The target was a rhodanese domain-containing protein from Erysipelotrichales.

Target sequence: MFGFGKKIEIKKLDINEGYRRYVKNPDKYVIICADEVKDFDNLHIAGAECLPLRIMDHFEDYYPEEDCIYCVYAINPAISERAYKKIYKKGYEVYDMGGFMDFHEQEEGLNASKRSLRRKK

Starting antibody Fv, numbered sequentially along each chain: VH: EVQLVQSGAEVKKPGSSVKVSCKASGGNFSLYAISWVRQAPGQGLEWMGVIDLIIGTINYAQKFQGRVTITADESTSTAYMELSSLRSEDTAVYYCARSGKGQGVHAFAYWGQGTLVTVSS VL: NFMLTQPHSVSESPGKTVTISCTRSSGDIRANHVQWYQQRPGSAPTTVIYENKKRPSGVPDRFSGSIDSSSNSASLTISGLKTEDEADYYCQSYDRRARVVVFGGGTKLTVL

In silico complex, binder last:
Amino acid sequence: MFGFGKKIEIKKLDINEGYRRYVKNPDKYVIICADEVKDFDNLHIAGAECLPLRIMDHFEDYYPEEDCIYCVYAINPAISERAYKKIYKKGYEVYDMGGFMDFHEQEEGLNASKRSLRRKK
Amino acid sequence: EVQLVQSGAEVKKPGSSVKVSCKASGGNFSLYAISWVRQAPGQGLEWMGVIDLIIGTINYAQKFQGRVTITADESTSTAYMELSSLRSEDTAVYYCARSGKGQGVHAFAYWGQGTLVTVSS
Amino acid sequence: NFMLTQPHSVSESPGKTVTISCTRSSGDIRANHVQWYQQRPGSAPTTVIYENKKRPSGVPDRFSGSIDSSSNSASLTISGLKTEDEADYYCQSYDRRARVVVFGGGTKLTVL
Repeated sequence: MFGFGKKIEIKKLDINEGYRRYVKNPDKYVIICADEVKDFDNLHIAGAECLPLRIMDHFEDYYPEEDCIYCVYAINPAISERAYKKIYKKGYEVYDMGGFMDFHEQEEGLNASKRSLRRKK
Repeated sequence: EVQLVQSGAEVKKPGSSVKVSCKASGGNFSLYAISWVRQAPGQGLEWMGVIDLIIGTINYAQKFQGRVTITADESTSTAYMELSSLRSEDTAVYYCARSGKGQGVHAFAYWGQGTLVTVSS
Repeated sequence: NFMLTQPHSVSESPGKTVTISCTRSSGDIRANHVQWYQQRPGSAPTTVIYENKKRPSGVPDRFSGSIDSSSNSASLTISGLKTEDEADYYCQSYDRRARVVVFGGGTKLTVL
């Protein structure tokens, strides 16, 4: 029996296990970094995609697919949890992987993107 | 009504560069992604790259990396594609294409009319 | 790094039904939505199917899209074929890992 006023359940997933699941099945798992592009470009989990919390309301525009499993992280675990809640409320299967500093897979699991664009005028 | 109007046809010499413009009207220019797609005579569609104005990123197809530059000017609602070191194989119609609301950023709901670029001596 | 393979050409008589296949070379066809574009000679492409099976406003319901996970393919089906349907048709998806858009090679539909 669900109680009244119950908050959203936070489905946790260890960030290193999330990476291993992604590597094993990269078409089913999508790793999302909720940090701004500048921080993402500096360093991120290899294969992760950047969708900043600031624009997370656009999630459906980037991820219309419904049978993927989404795994979100950020440098700050509070940012990750907020991003998780926005994705969860839209009806997607999502896990909160928490803070990036808990990630300790081998160097092969890290990448830096050089394709970012700061606002162009 | 969304419209994408491209600059006119160009004739270029090998080794030179071309810059094609794509002016968008209707809707908020900064809430979408603009891709460039080319088509050589008698050939299929070939994706060149994208500028995502929501996140602020650019991605290029590997084949064009180092020769293509995609930019945008938000004040004029215009995207640009510049292709350098032109060869005869670059003779093609160049299209800009934009994502549509509710159709995902990787789908092309709107297409420009195309710009013929002819590379010949 | 996946490819989308289409037949080079198909033909069929007016009033009949034609199906154009789009086979993904690696990874699951369901992982990323498939779009279909129609291109008549001398014209820009236009969308006939997005998100596997959805039709934009103005596209007749005789155009339909489907996904077959067992063959790892998408299909565009055109029923009640008309001479105006004679065009090139392209499937398209997104390679999320490579961050690139992938087009199929295109299929020339001839209406005899």

All structures and binding outcomes here were predicted by a model, and none was measured experimentally.

The first mutant, light-chain R30→K in CDR-L1, left predicted binding about the same. Arginine and lysine each only grazed target D67, so the change preserved both the positive charge and the marginal contact. The starting design remained the parent sequence, which was replaced only when a mutant improved on it.

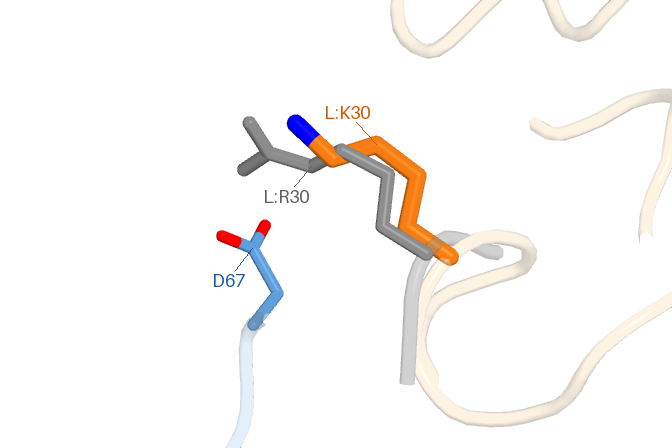
Light-chain R30→K beside target D67, with the old side chain in gray, the new one in orange and the target in blue. Each close-up shows one of several predicted models, with close polar atoms joined by dashes; only those that persist from model to model count as bonds in the text.

Light-chain H33→Y, also in CDR-L1, made no appreciable difference to predicted binding. Both rings packed against target P64 and E65, and both residues hydrogen-bonded to E65 through their backbone. Tyrosine added a hydrogen bond to the backbone of P64, without evident benefit.

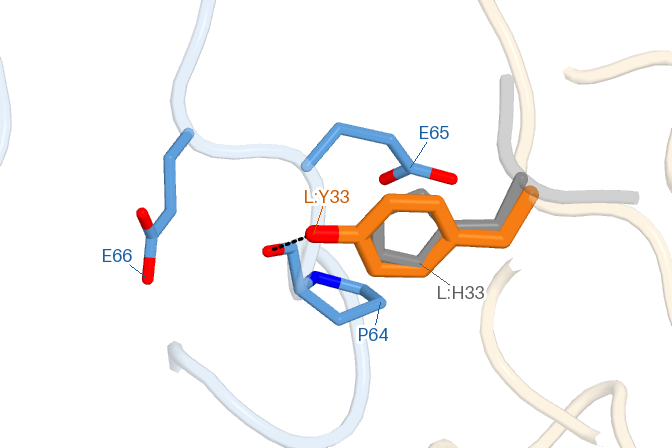
Light-chain H33→Y with target P64, E65 and E66.

With heavy-chain L31→I in CDR-H1, predicted binding was essentially unchanged. Leucine had brushed target H58, whereas its β-branched isomer made no persistent contact, suggesting that this touch contributed little.

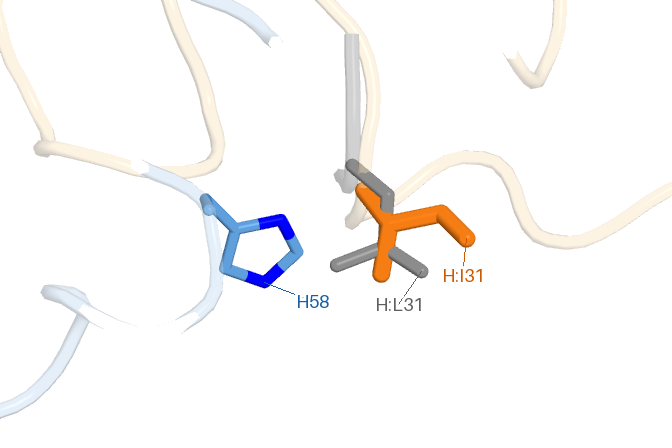
Heavy-chain L31→I near target H58.

Predicted binding also held level after light-chain R99→K in CDR-L3. Arginine had made glancing contacts with target F40, A48 and S113. The shorter lysine kept the charge but had no stable partner on the target, so those contacts appeared dispensable.

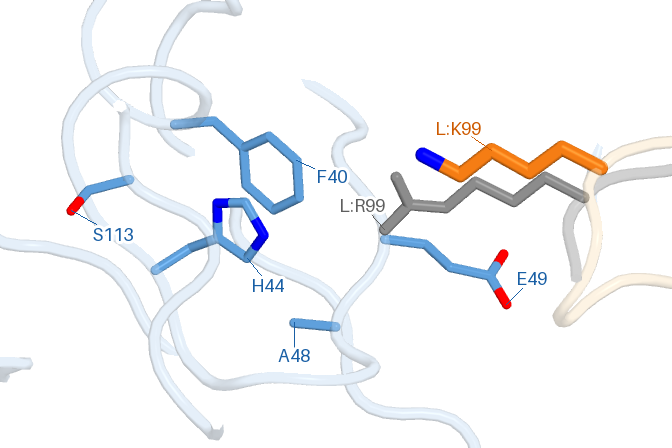
Light-chain R99→K with target F40, H44, A48, E49 and S113.

The light-chain H33→D mutant was predicted to bind about as well as the parent sequence. Aspartate retained the packing against target P64 and E65 and the backbone hydrogen bond to E65, although it brought a negative charge close to that glutamate. Histidine, tyrosine and aspartate thus performed alike, perhaps because the contacts they shared depended little on the side chain.

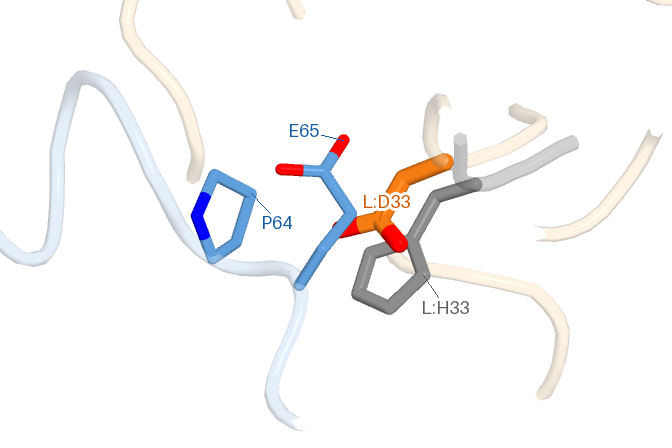
Light-chain H33→D alongside target P64 and E65.

Light-chain D28→E in CDR-L1 had little effect on predicted binding. Either residue hydrogen-bonded to target D27 through its own backbone, an interaction that an extra methylene in the side chain need not disturb.

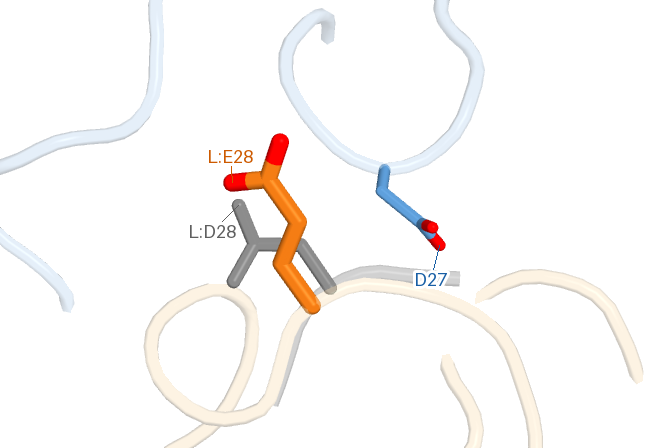
Light-chain D28→E next to target D27.

Light-chain N32→T in CDR-L1 made predicted binding stronger. Asparagine had scarcely reached target E65, whereas threonine packed against it. The compact, β-branched side chain may have fitted better against the glutamate while remaining polar enough for this acidic surface. The change was carried into the parent sequence.

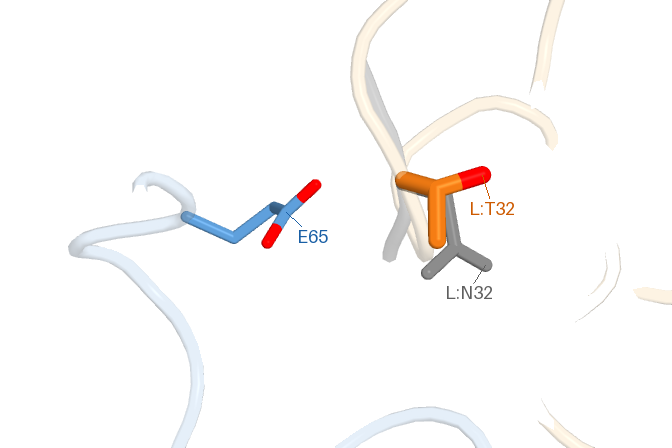
Light-chain N32→T and target E65.

On this new background, light-chain D28→K gave weaker predicted binding. Lysine, like aspartate, lay against target D27 and formed the backbone hydrogen bond to it, while light-chain R97 gained packing against target P26. These contacts did not explain the decline. Since glutamate had been tolerated earlier, one possibility was that the arginine-containing CDR-L1 loop favored an acidic residue here.

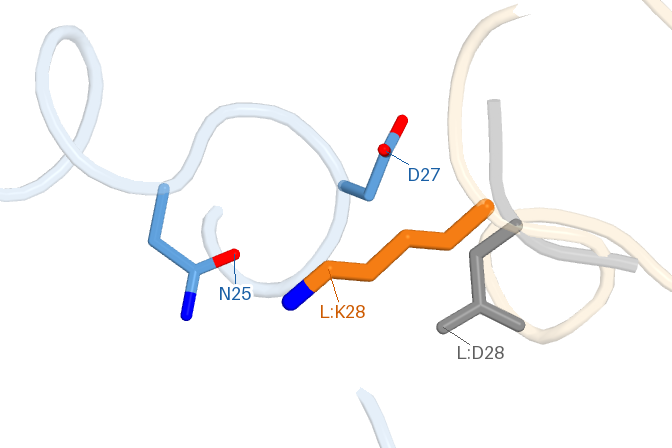
Light-chain D28→K with target N25 and D27.

In CDR-L2, light-chain E51→R produced no clear shift in predicted binding. Glutamate had only skimmed target P64, and the charge reversal created a salt bridge with target E66. Elsewhere, heavy-chain I54 lost its packing against target H58, which may have offset any gain.

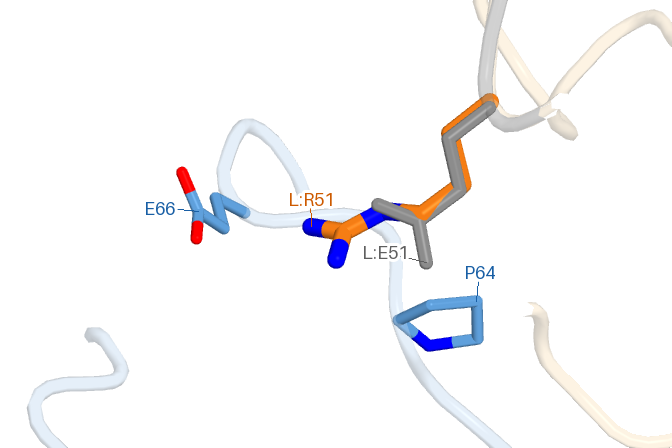
Light-chain E51→R near target P64 and E66.

Heavy-chain G104→S in CDR-H3 was neutral for predicted binding. Glycine had lightly touched target D61, and serine made similarly faint contact with D61 and P64. The added hydroxyl was accommodated but formed no hydrogen bond with the target.

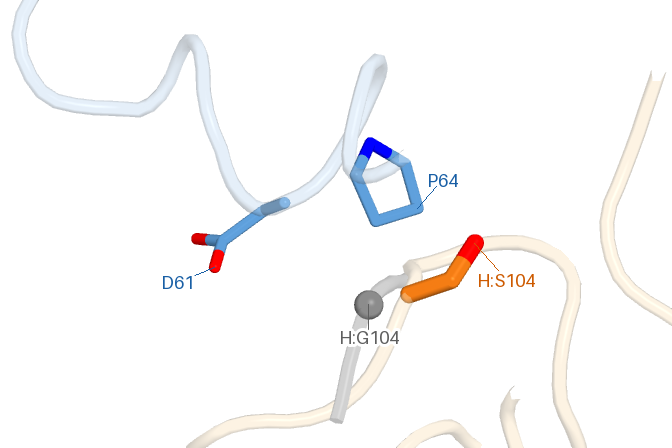
Heavy-chain G104→S beside target D61 and P64.

Predicted binding stayed close to that of the parent sequence with light-chain E51→W. The indole packed against target P64, which glutamate had hardly contacted. Aromatic rings often pair well with proline, but neither this contact nor the earlier salt bridge brought a net gain, and light-chain E51 was retained.

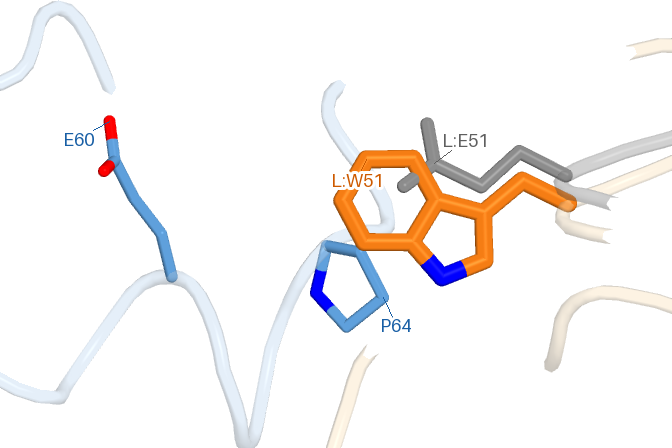
Light-chain E51→W with target E60 and P64.

Light-chain T32→H weakened predicted binding. Histidine kept threonine's packing against target E65 and added a hydrogen bond to it, and light-chain R97 gained contact with target P26, so the contacts offered no reason for the loss. Threonine had now outperformed both asparagine and histidine, suggesting that small size or β-branching mattered more here than an extra hydrogen bond.

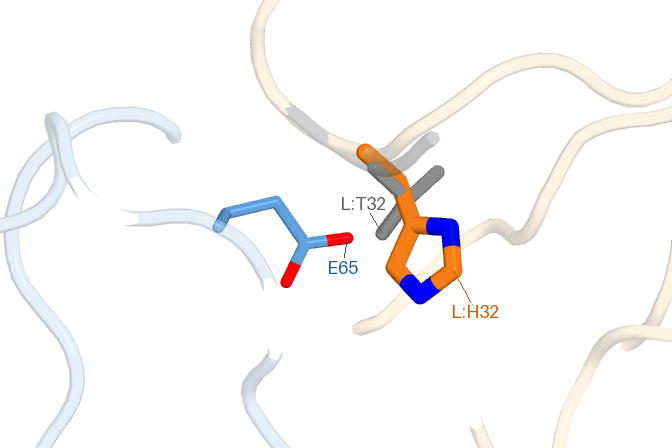
Light-chain T32→H next to target E65.

Predicted binding became stronger with heavy-chain I54→L in CDR-H2. Both isomers packed against target I55, H58 and Y62, but leucine also formed a hydrogen bond from its backbone to target R54. Moving the branch point away from the main chain may have let the loop settle into this bond while still covering the largely nonpolar patch. This mutant became the parent sequence.

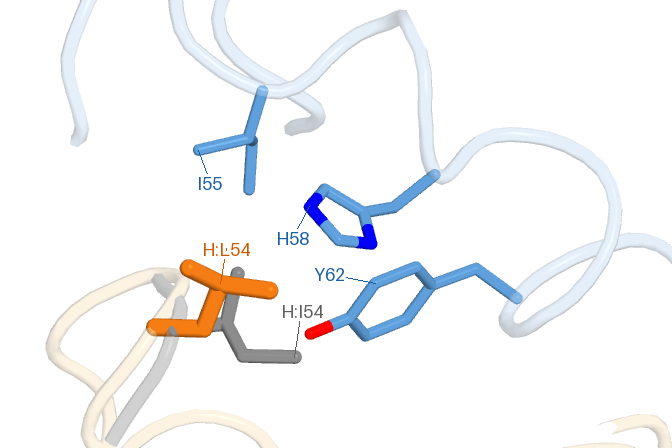
Heavy-chain I54→L among target I55, H58 and Y62.

The light-chain A31→N mutant, altered in CDR-L1, showed weaker predicted binding. Asparagine preserved alanine's packing against target D27 and added a hydrogen bond to it, but the backbone of light-chain D28 lost its bond to the same residue. The larger, polar side chain may have competed for D27, displacing a more useful interaction.

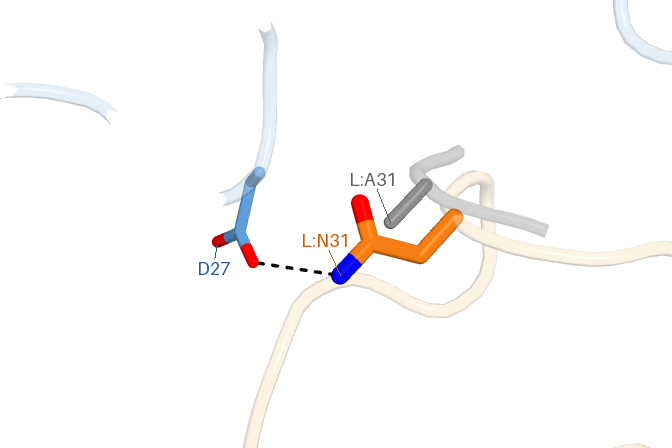
Light-chain A31→N and target D27.

Heavy-chain A33→P in CDR-H1 strengthened predicted binding. Alanine had made no lasting target contact, proline only grazed target Y62, and light-chain T32 ceased to pack against target E65. Direct contacts therefore did not account for the gain. Proline restricts the backbone and may instead have helped hold the loop in a suitable conformation. The change was added to the parent sequence.

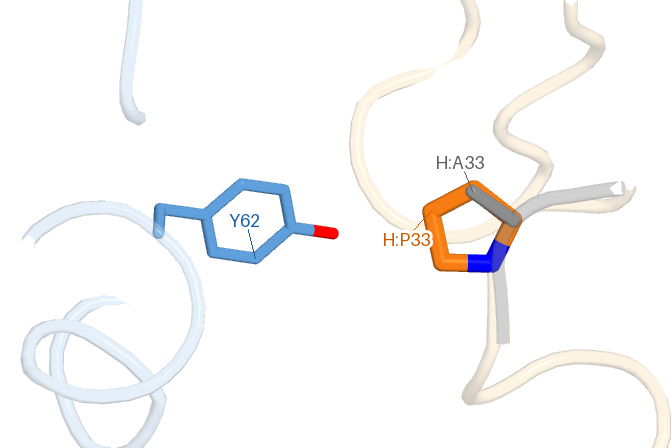
Heavy-chain A33→P near target Y62.

After light-chain R96→Y in CDR-L3, predicted binding was much weaker. Arginine had formed salt bridges with target E49 and E65, packed against E49 and Y63, and hydrogen-bonded to the backbone of Y62. Tyrosine preserved that packing and hydrogen bond, and it also lay against and hydrogen-bonded to E65. Being neutral, however, it could form neither salt bridge, which pointed to the positive charge between the two glutamates as the important feature.

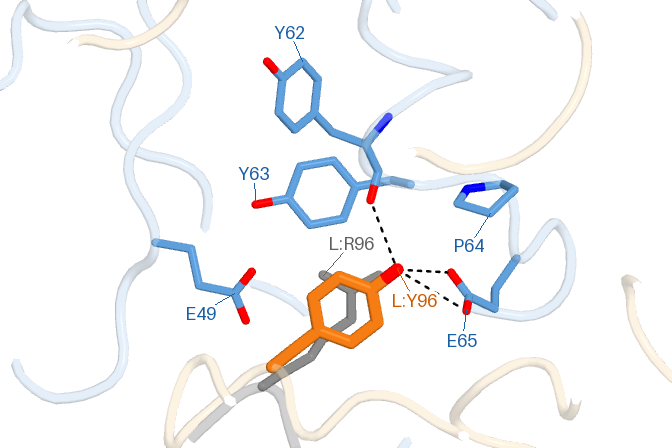
Light-chain R96→Y with target E49, Y62, Y63, P64 and E65.

Heavy-chain I55→L in CDR-H2 left predicted binding roughly where it had been. Isoleucine had rested against target L51, I55 and Y62, whereas leucine contacted target V37, P52 and I55. Light-chain R96 also exchanged packing against target Y63 for target V30. One set of hydrophobic contacts apparently substituted for another, and the change was not kept.

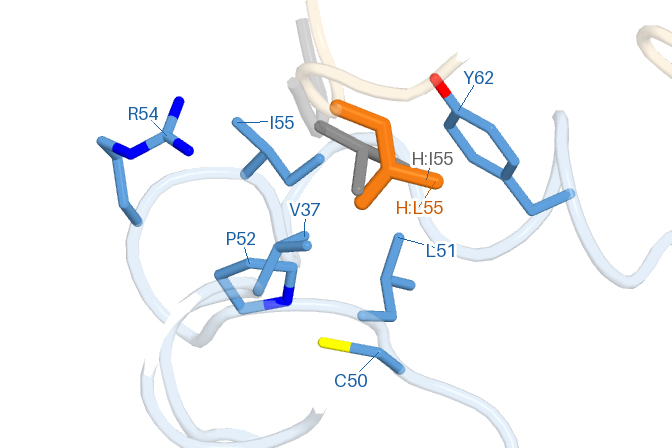
Heavy-chain I55→L amid target V37, L51, P52, I55 and Y62.

The best design in the series combined light-chain N32→T with heavy-chain I54→L and A33→P, and its predicted binding was much stronger than that of the starting design. Its interface was modelled with confidence.

Final sequence: VH: EVQLVQSGAEVKKPGSSVKVSCKASGGNFSLYPISWVRQAPGQGLEWMGVIDLLIGTINYAQKFQGRVTITADESTSTAYMELSSLRSEDTAVYYCARSGKGQGVHAFAYWGQGTLVTVSS VL: NFMLTQPHSVSESPGKTVTISCTRSSGDIRATHVQWYQQRPGSAPTTVIYENKKRPSGVPDRFSGSIDSSSNSASLTISGLKTEDEADYYCQSYDRRARVVVFGGGTKLTVL

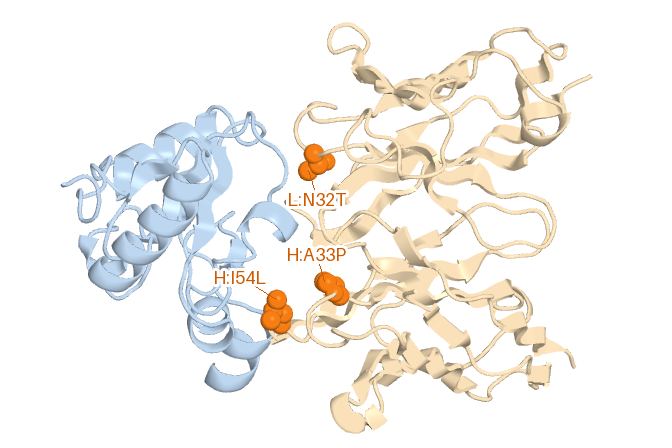
The whole final complex, with the target in pale blue, the binder in pale orange and the side chains that differ from the start as orange spheres.

Overall, the predictions favored a binder that met the target's acidic pair, E49 and E65, with a positive charge and its patch around L51, I55 and Y62 with aliphatic side chains. Light-chain R96 supplied the charge. On the patch, leucine was preferred to isoleucine at heavy-chain position 54, while either served at position 55. Three unvaried heavy-chain residues also supported the final interface: D52 hydrogen-bonded to target Y62, T57 packed against target V37, and V105 contacted target D61 and Y62, pairing its backbone with that of D61.

Around these sites, the predictions favored compact residues, namely proline at heavy-chain position 33 and alanine and threonine at light-chain positions 31 and 32. Light-chain positions 28 and 33 provided backbone hydrogen bonds to target D27 and E65, respectively. The former did best with an acidic side chain, while the latter accepted all three residues tested. The changes to avoid were loss of the charge at light-chain position 96, lysine at light-chain position 28, and larger side chains at light-chain positions 31 and 32, even when these offered a new hydrogen bond to the target.